The binder covers a largely helical surface of a Micromonospora terpene synthase, where aliphatic and aromatic side chains lie among charged ones. It is a 69-residue minibinder with three helices and a trailing loop.

Target: MEGVRLLTDLISWLFVMDDACDEDGLGTDPGRLAPAIGALLDVLDQCGDPAARPPTEAGPLGAALHDLCRRTRAQGRSALLLRFVSQLREYLLALLWEATNRERQRVPGVTEYVQLRRHIGGVHPCLTLTDLASGRPPGPTRRADPALTALDLLAVDLICWCNDLFSYGKESRADPDAHNLVTVIAQEGGLDEADALRAAADRFNRGLAAYLDAEEALLASGDDGLHEPLASRRNWVRATYDWSVMAARYA

Starting binder: MEEIREQMREFVELAEEIFEKEIENGDYTAAFTESLKIGKEKGFPPKIYFFATIIVLSFLDYDDDFDVV

All structures and outcomes here are computed, not measured, and changes in binding reflect how a structure prediction model rates each variant's interface. Each mutant carries binder substitutions made on the reference, the best design so far.

## Mutant 1: position 59

The substitution p.Phe59Leu changes a helix 3 residue that rests against target Val4, Leu7, Thr130 and Ala133. The mutant scores above the starting design and becomes the reference. Leu59 contacts target Ala133 and Ser134 instead, so a smaller hydrophobic side chain may fit this spot more comfortably.

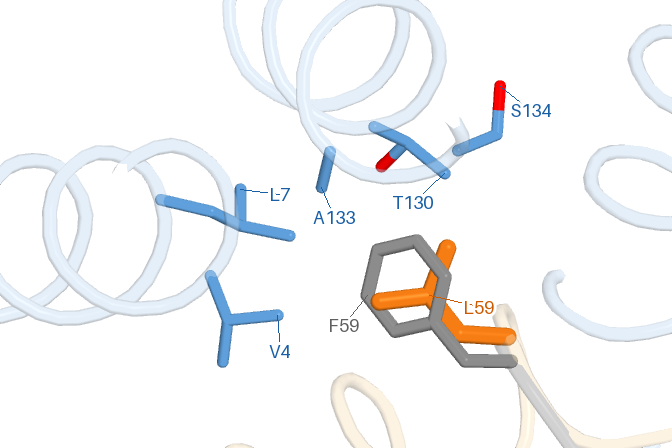
Here p.Phe59Leu is shown near target Val4, Leu7, Thr130, Ala133 and Ser134, with the old side chain gray, the new one orange and target residues blue. Each close-up shows one of several predicted models, with close polar atoms joined by dashes; the text goes by what most predictions agree on, which may be fewer bonds.

## Mutant 2: positions 33 and 68

Here p.Thr33Glu alters a helix 2 residue that grazes target Met246 and Tyr250, and p.Val68Tyr a loop residue lying against target Leu208 and Tyr241. The pair is predicted to improve binding and is kept. Glu33 reaches Met246 and hydrogen-bonds to Tyr250, while Tyr68 only brushes target Asp242. The longer glutamate may help, but neither substitution is tested alone.

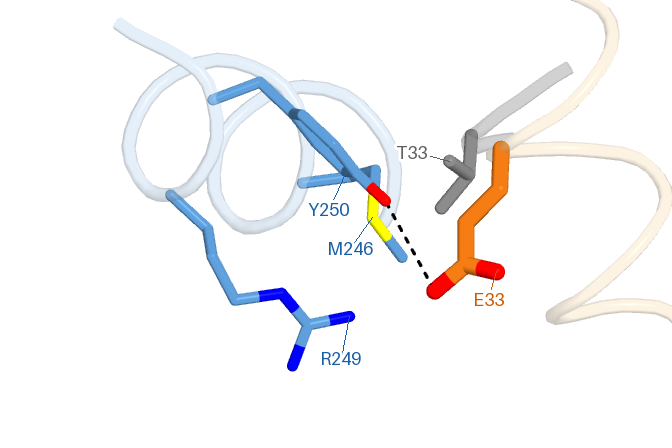
The p.Thr33Glu site with target Met246, Arg249 and Tyr250.

## Mutant 3: positions 50 and 58

In helix 3, p.Phe50Trp replaces a ring touching target Thr240 and Trp243, and p.Ser58Gln a small residue against target Trp236. This mutant ranks far worse and is dropped. The model cannot place it confidently, leaving no contacts to interpret. Both side chains grow, so crowding at either site is plausible.

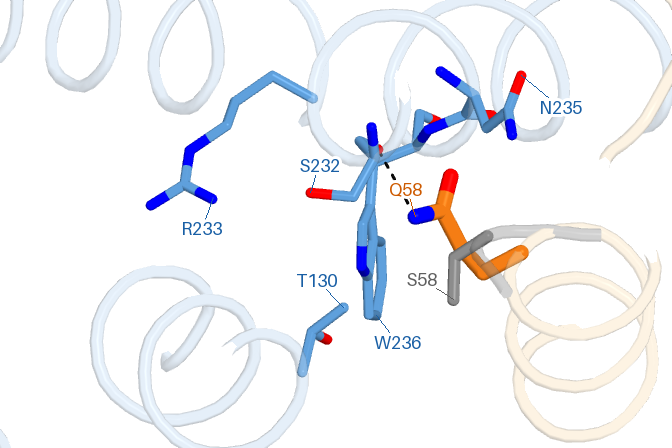
The p.Ser58Gln site with target Thr130, Ser232, Arg233, Asn235 and Trp236.

## Mutant 4: position 51

Binder Phe51, in helix 3, meets target Ile11 and Phe15. With p.Phe51Met, the design scores about level with the reference, which stays. Methionine keeps those partners and adds target Trp236, suggesting that a flexible hydrophobic chain can stand in for the ring.

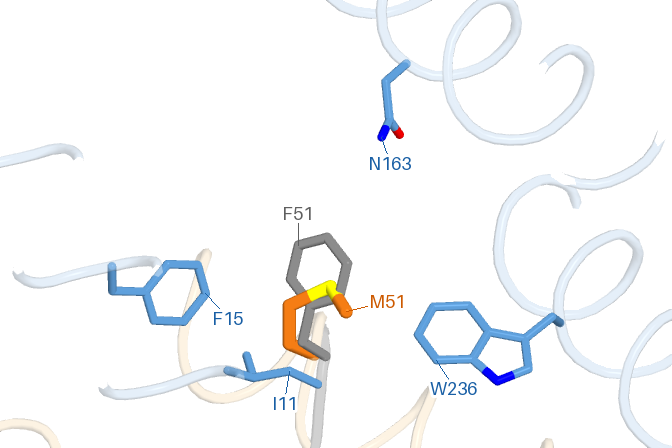
The p.Phe51Met site with target Ile11, Phe15, Asn163 and Trp236.

## Mutant 5: position 32

The substitution p.Phe32Lys removes a helix 2 ring from beside target Asp242, Trp243 and Met246. It outperforms the reference in silico and is carried forward. Lys32 forms a salt bridge with Asp242, which probably outweighs the lost packing and the nearby positive charge of target Arg238. Elsewhere, binder Asp61 gains hydrogen bonds to target His227 and Asn235, while binder Glu33 loses its bond to target Tyr250.

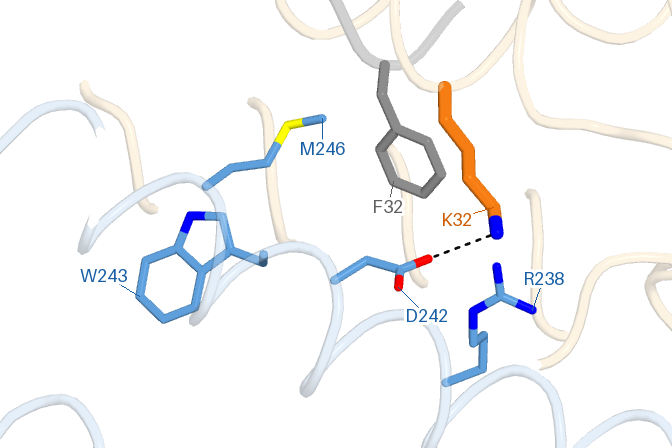
The p.Phe32Lys site with target Arg238, Asp242, Trp243 and Met246.

## Mutant 6: positions 65 and 66

In the trailing loop, p.Asp65Glu changes a residue with a salt bridge and backbone hydrogen bond to target Arg238, and p.Phe66Leu one lying on target Arg234 and Arg238. The mutant ranks better and becomes the reference. Glu65 keeps only the backbone bond, but binder Asp67 now pairs with Arg238. Leu66 adds target Leu208, Tyr211 and Val237 to the old partners. The loop seems to settle onto a hydrophobic patch, although the credit cannot be divided.

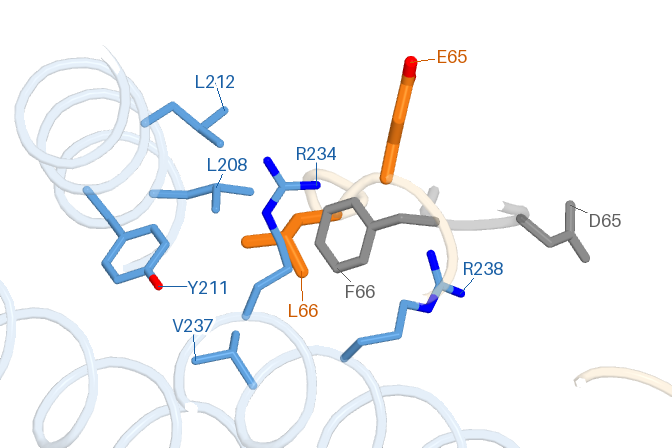
The p.Phe66Leu and p.Asp65Glu sites, with the old binder laid onto the new pose, near target Leu208, Tyr211, Arg234, Val237 and Arg238.

## Mutant 7: position 5

Binder Arg5, in helix 1, leans on target Asp9. The substitution p.Arg5Lys is predicted to impair binding and is discarded. Lysine keeps the charge but only skims target Asp9 and Ser12. Arginine's broader tip may offer better contact, though one comparison is thin evidence.

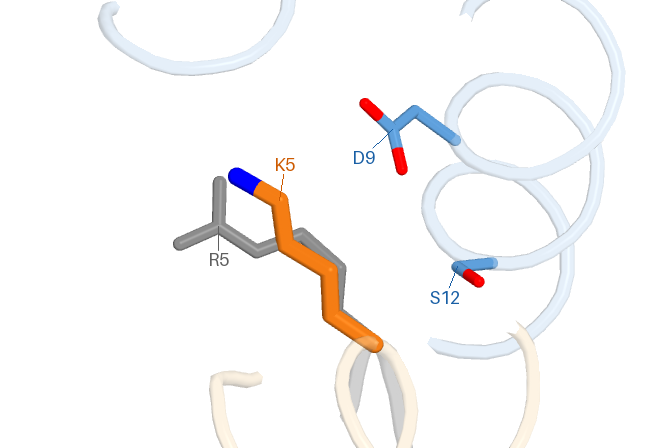
The p.Arg5Lys site with target Asp9 and Ser12.

## Mutant 8: positions 9 and 51

In helix 1, p.Arg9Tyr replaces a residue salt-bridged to target Asp9, close to target Arg5 and Arg71. It comes with p.Phe51Met, whose original ring now touches target Ile11, Phe15 and Trp236. Together they score far below the reference and are rejected. Met51 retains those contacts, while Tyr9 lies against target Arg5, Thr8 and Asp9, hydrogen-bonding to the aspartate. Since methionine was neutral on an earlier reference, suspicion falls on losing the charge at position 9, even though binder Arg5 picks up a salt bridge to Asp9.

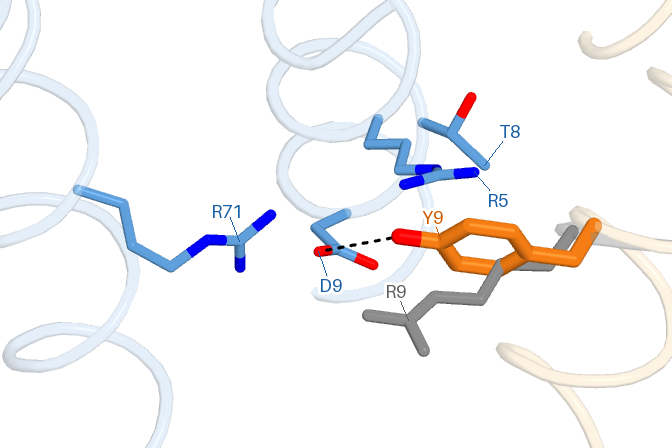
The p.Arg9Tyr site with target Arg5, Thr8, Asp9 and Arg71.

## Mutant 9: position 32

With p.Lys32Tyr, a ring replaces the lysine paired with target Asp242. The mutant underperforms in silico, so lysine stays. Tyr32 meets target Asp242, Trp243 and Met246, as phenylalanine did, and binder Asp61 loses its hydrogen bonds to target His227 and Asn235. Both aromatics trail lysine, suggesting that complementary charge matters more here than packing.

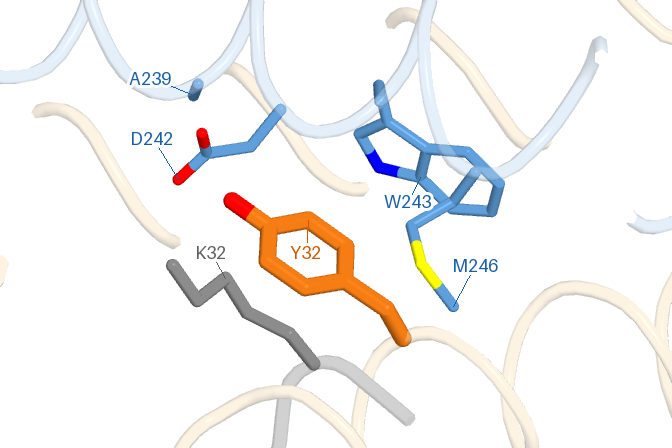
The p.Lys32Tyr site with target Ala239, Asp242, Trp243 and Met246.

## Mutant 10: position 62

Binder Tyr62, in the trailing loop, sits against target His227, Leu230, Ala231 and Arg234. The p.Tyr62Gln mutant ranks worse and is set aside. Glutamine leaves that patch to hydrogen-bond with target Asn235, and binder Asp63 loses its backbone bond to the same asparagine. A polar contact apparently cannot replace the ring's broad packing.

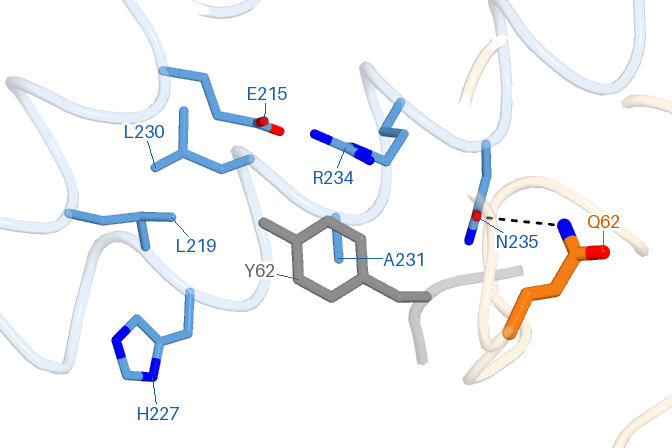
The p.Tyr62Gln site with target Glu215, His227, Leu230, Ala231, Arg234 and Asn235.

## Mutant 11: position 49

The substitution p.Tyr49Thr shrinks a helix 3 residue that has no persistent target contact in the reference. Predicted binding is essentially unchanged, and tyrosine is retained. Threonine finds no lasting partner either, which probably explains the indifference.

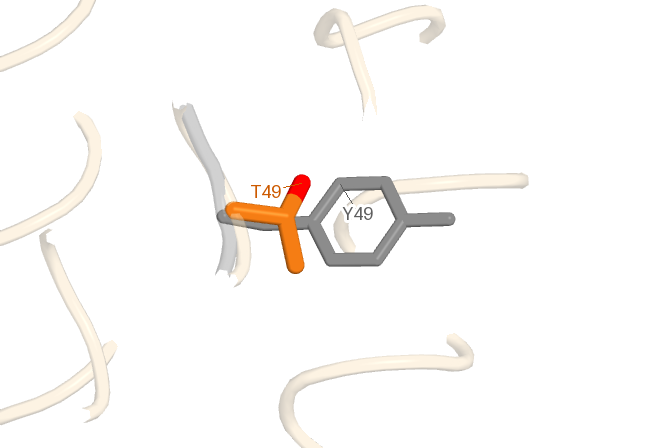
The p.Tyr49Thr site, with no target residue close enough to be drawn.

## Mutant 12: position 67

In the loop, p.Asp67Glu lengthens a residue that pairs with target Arg238 and rests on target Tyr241. It ranks about the same and is not adopted. Glutamate preserves both interactions, so the site seems to accept either acid.

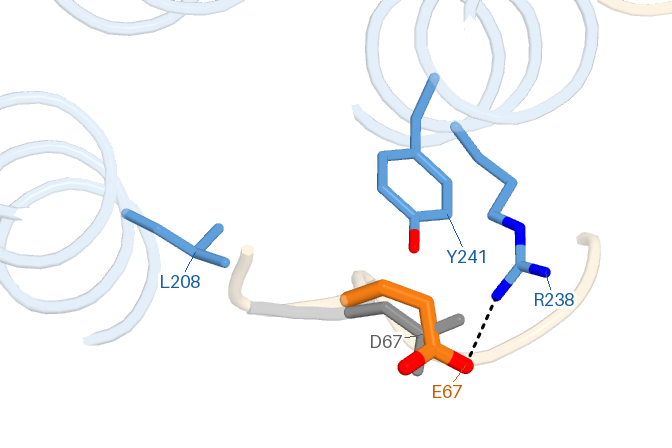
The p.Asp67Glu site with target Leu208, Arg238 and Tyr241.

## Mutant 13: position 36

Binder Leu36, in helix 2, contacts target Trp243 and Met246. After p.Leu36Tyr, the design performs much like the reference in silico, and leucine remains. Tyrosine has the same partners, so its extra bulk appears tolerated but unrewarded.

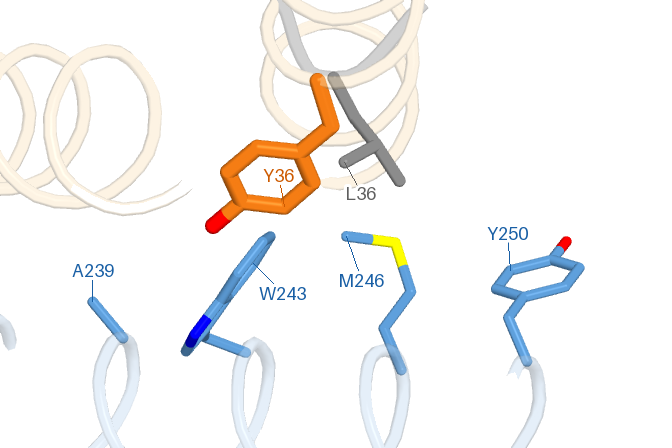
The p.Leu36Tyr site with target Ala239, Trp243, Met246 and Tyr250.

## Mutant 14: positions 9 and 32

Combining p.Arg9Tyr and p.Lys32Tyr replaces the residues salt-bridged to target Asp9 and Asp242, respectively. The pair is predicted to impair binding greatly and is dropped. Tyr9 hydrogen-bonds to target Asp9 and the backbone of target Arg5, while Tyr32 lies on target Asp242, Trp243 and Met246. The loss exceeds that from p.Lys32Tyr alone, again implicating position 9, where hydrogen bonds seem a poor exchange for charge.

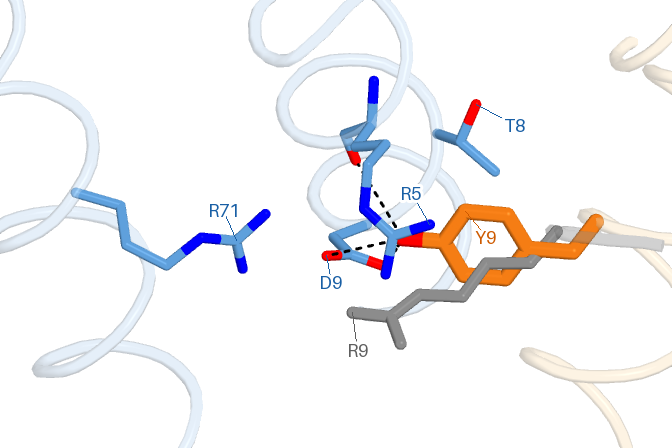
The p.Arg9Tyr site with target Arg5, Thr8, Asp9 and Arg71.

## Mutant 15: positions 53 and 62

Here p.Thr53Phe enlarges a helix 3 residue with no lasting target contact, and p.Tyr62Asp removes the ring from target His227, Leu230, Ala231 and Arg234. The mutant scores far below the reference, which stands. Phe53 reaches target Ala239 and Trp243, and Asp62 forms a salt bridge with target Arg238, but binder Ile4 loses target Phe15 and Val16. Losing Tyr62 probably hurts, as with glutamine, and Phe53 may also disturb the fit.

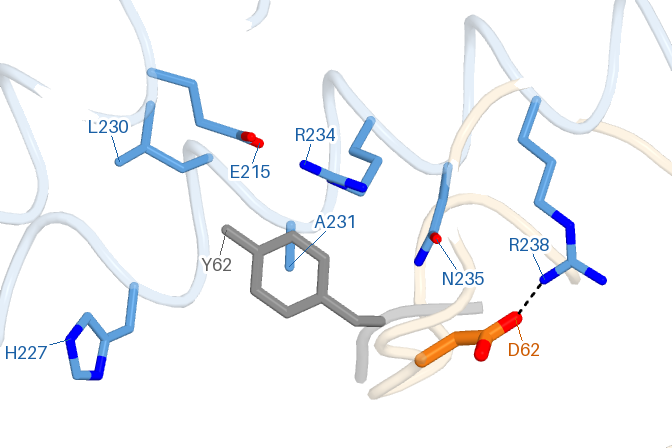
The p.Tyr62Asp site with target Glu215, His227, Leu230, Ala231, Arg234, Asn235 and Arg238.

## Mutant 16: positions 5 and 49

This mutant joins p.Arg5Lys, at the residue touching target Asp9, with p.Tyr49Thr, at one lacking a regular partner. It ranks roughly level with the reference and is not kept. Lys5 sits near the like-charged target Arg71, and Thr49 touches target Trp243. These contacts do not clearly explain why lysine's earlier penalty disappears, so the preference for arginine is tentative.

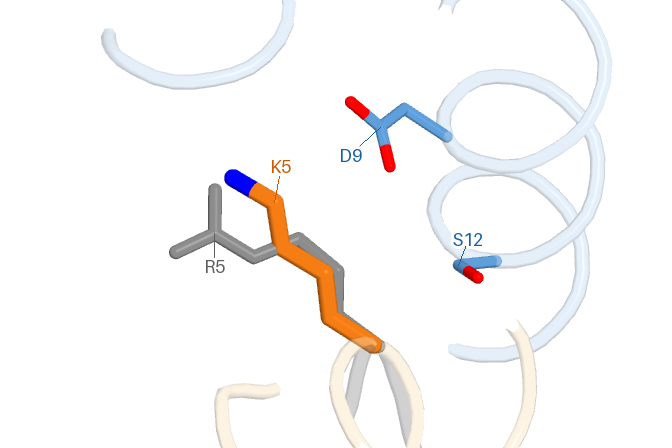
The p.Arg5Lys site with target Asp9 and Ser12.

## What the target favors

The best design is mutant 6, carrying p.Phe32Lys, p.Thr33Glu, p.Phe59Leu, p.Asp65Glu, p.Phe66Leu and p.Val68Tyr. It ranks far better than the start, with a confidently predicted interface.

Final binder: MEEIREQMREFVELAEEIFEKEIENGDYTAAKEESLKIGKEKGFPPKIYFFATIIVLSLLDYDDELDYV

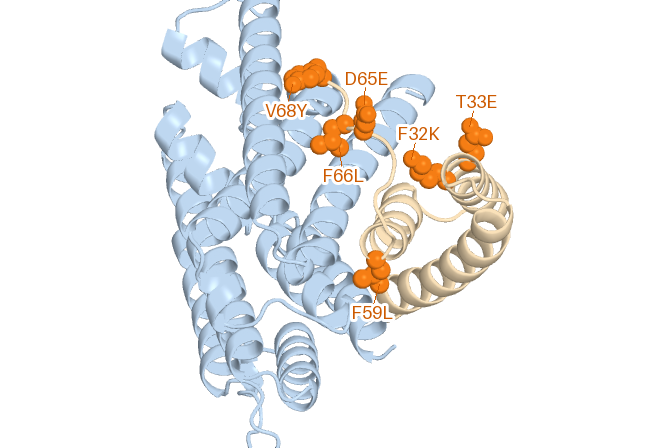
The final complex, with the target pale blue, the binder pale orange and side chains that differ from the start as orange spheres.

The predictions favor a hydrophobic center, with binder Phe50, Phe51, Ile54 and Ile55 covering target Leu7, Ile11, Phe15, Trp236 and Trp243. Leucine is preferred to phenylalanine at binder position 59. In the loop, the favored design places Tyr62 against target His227 and Leu230, and Leu66 against target Leu208, Tyr211 and Val237.

Around this center, the predictions favor complementary charges: binder Lys32 for target Asp242, probably binder Arg9 for target Asp9, and either acid at binder position 67 for target Arg238. Binder positions 36, 49 and 51 tolerate the alternatives tried. The changes to avoid, as modelled, are aromatic rings in place of those positive residues, smaller polar residues at position 62, and enlarging positions 50 and 58 together.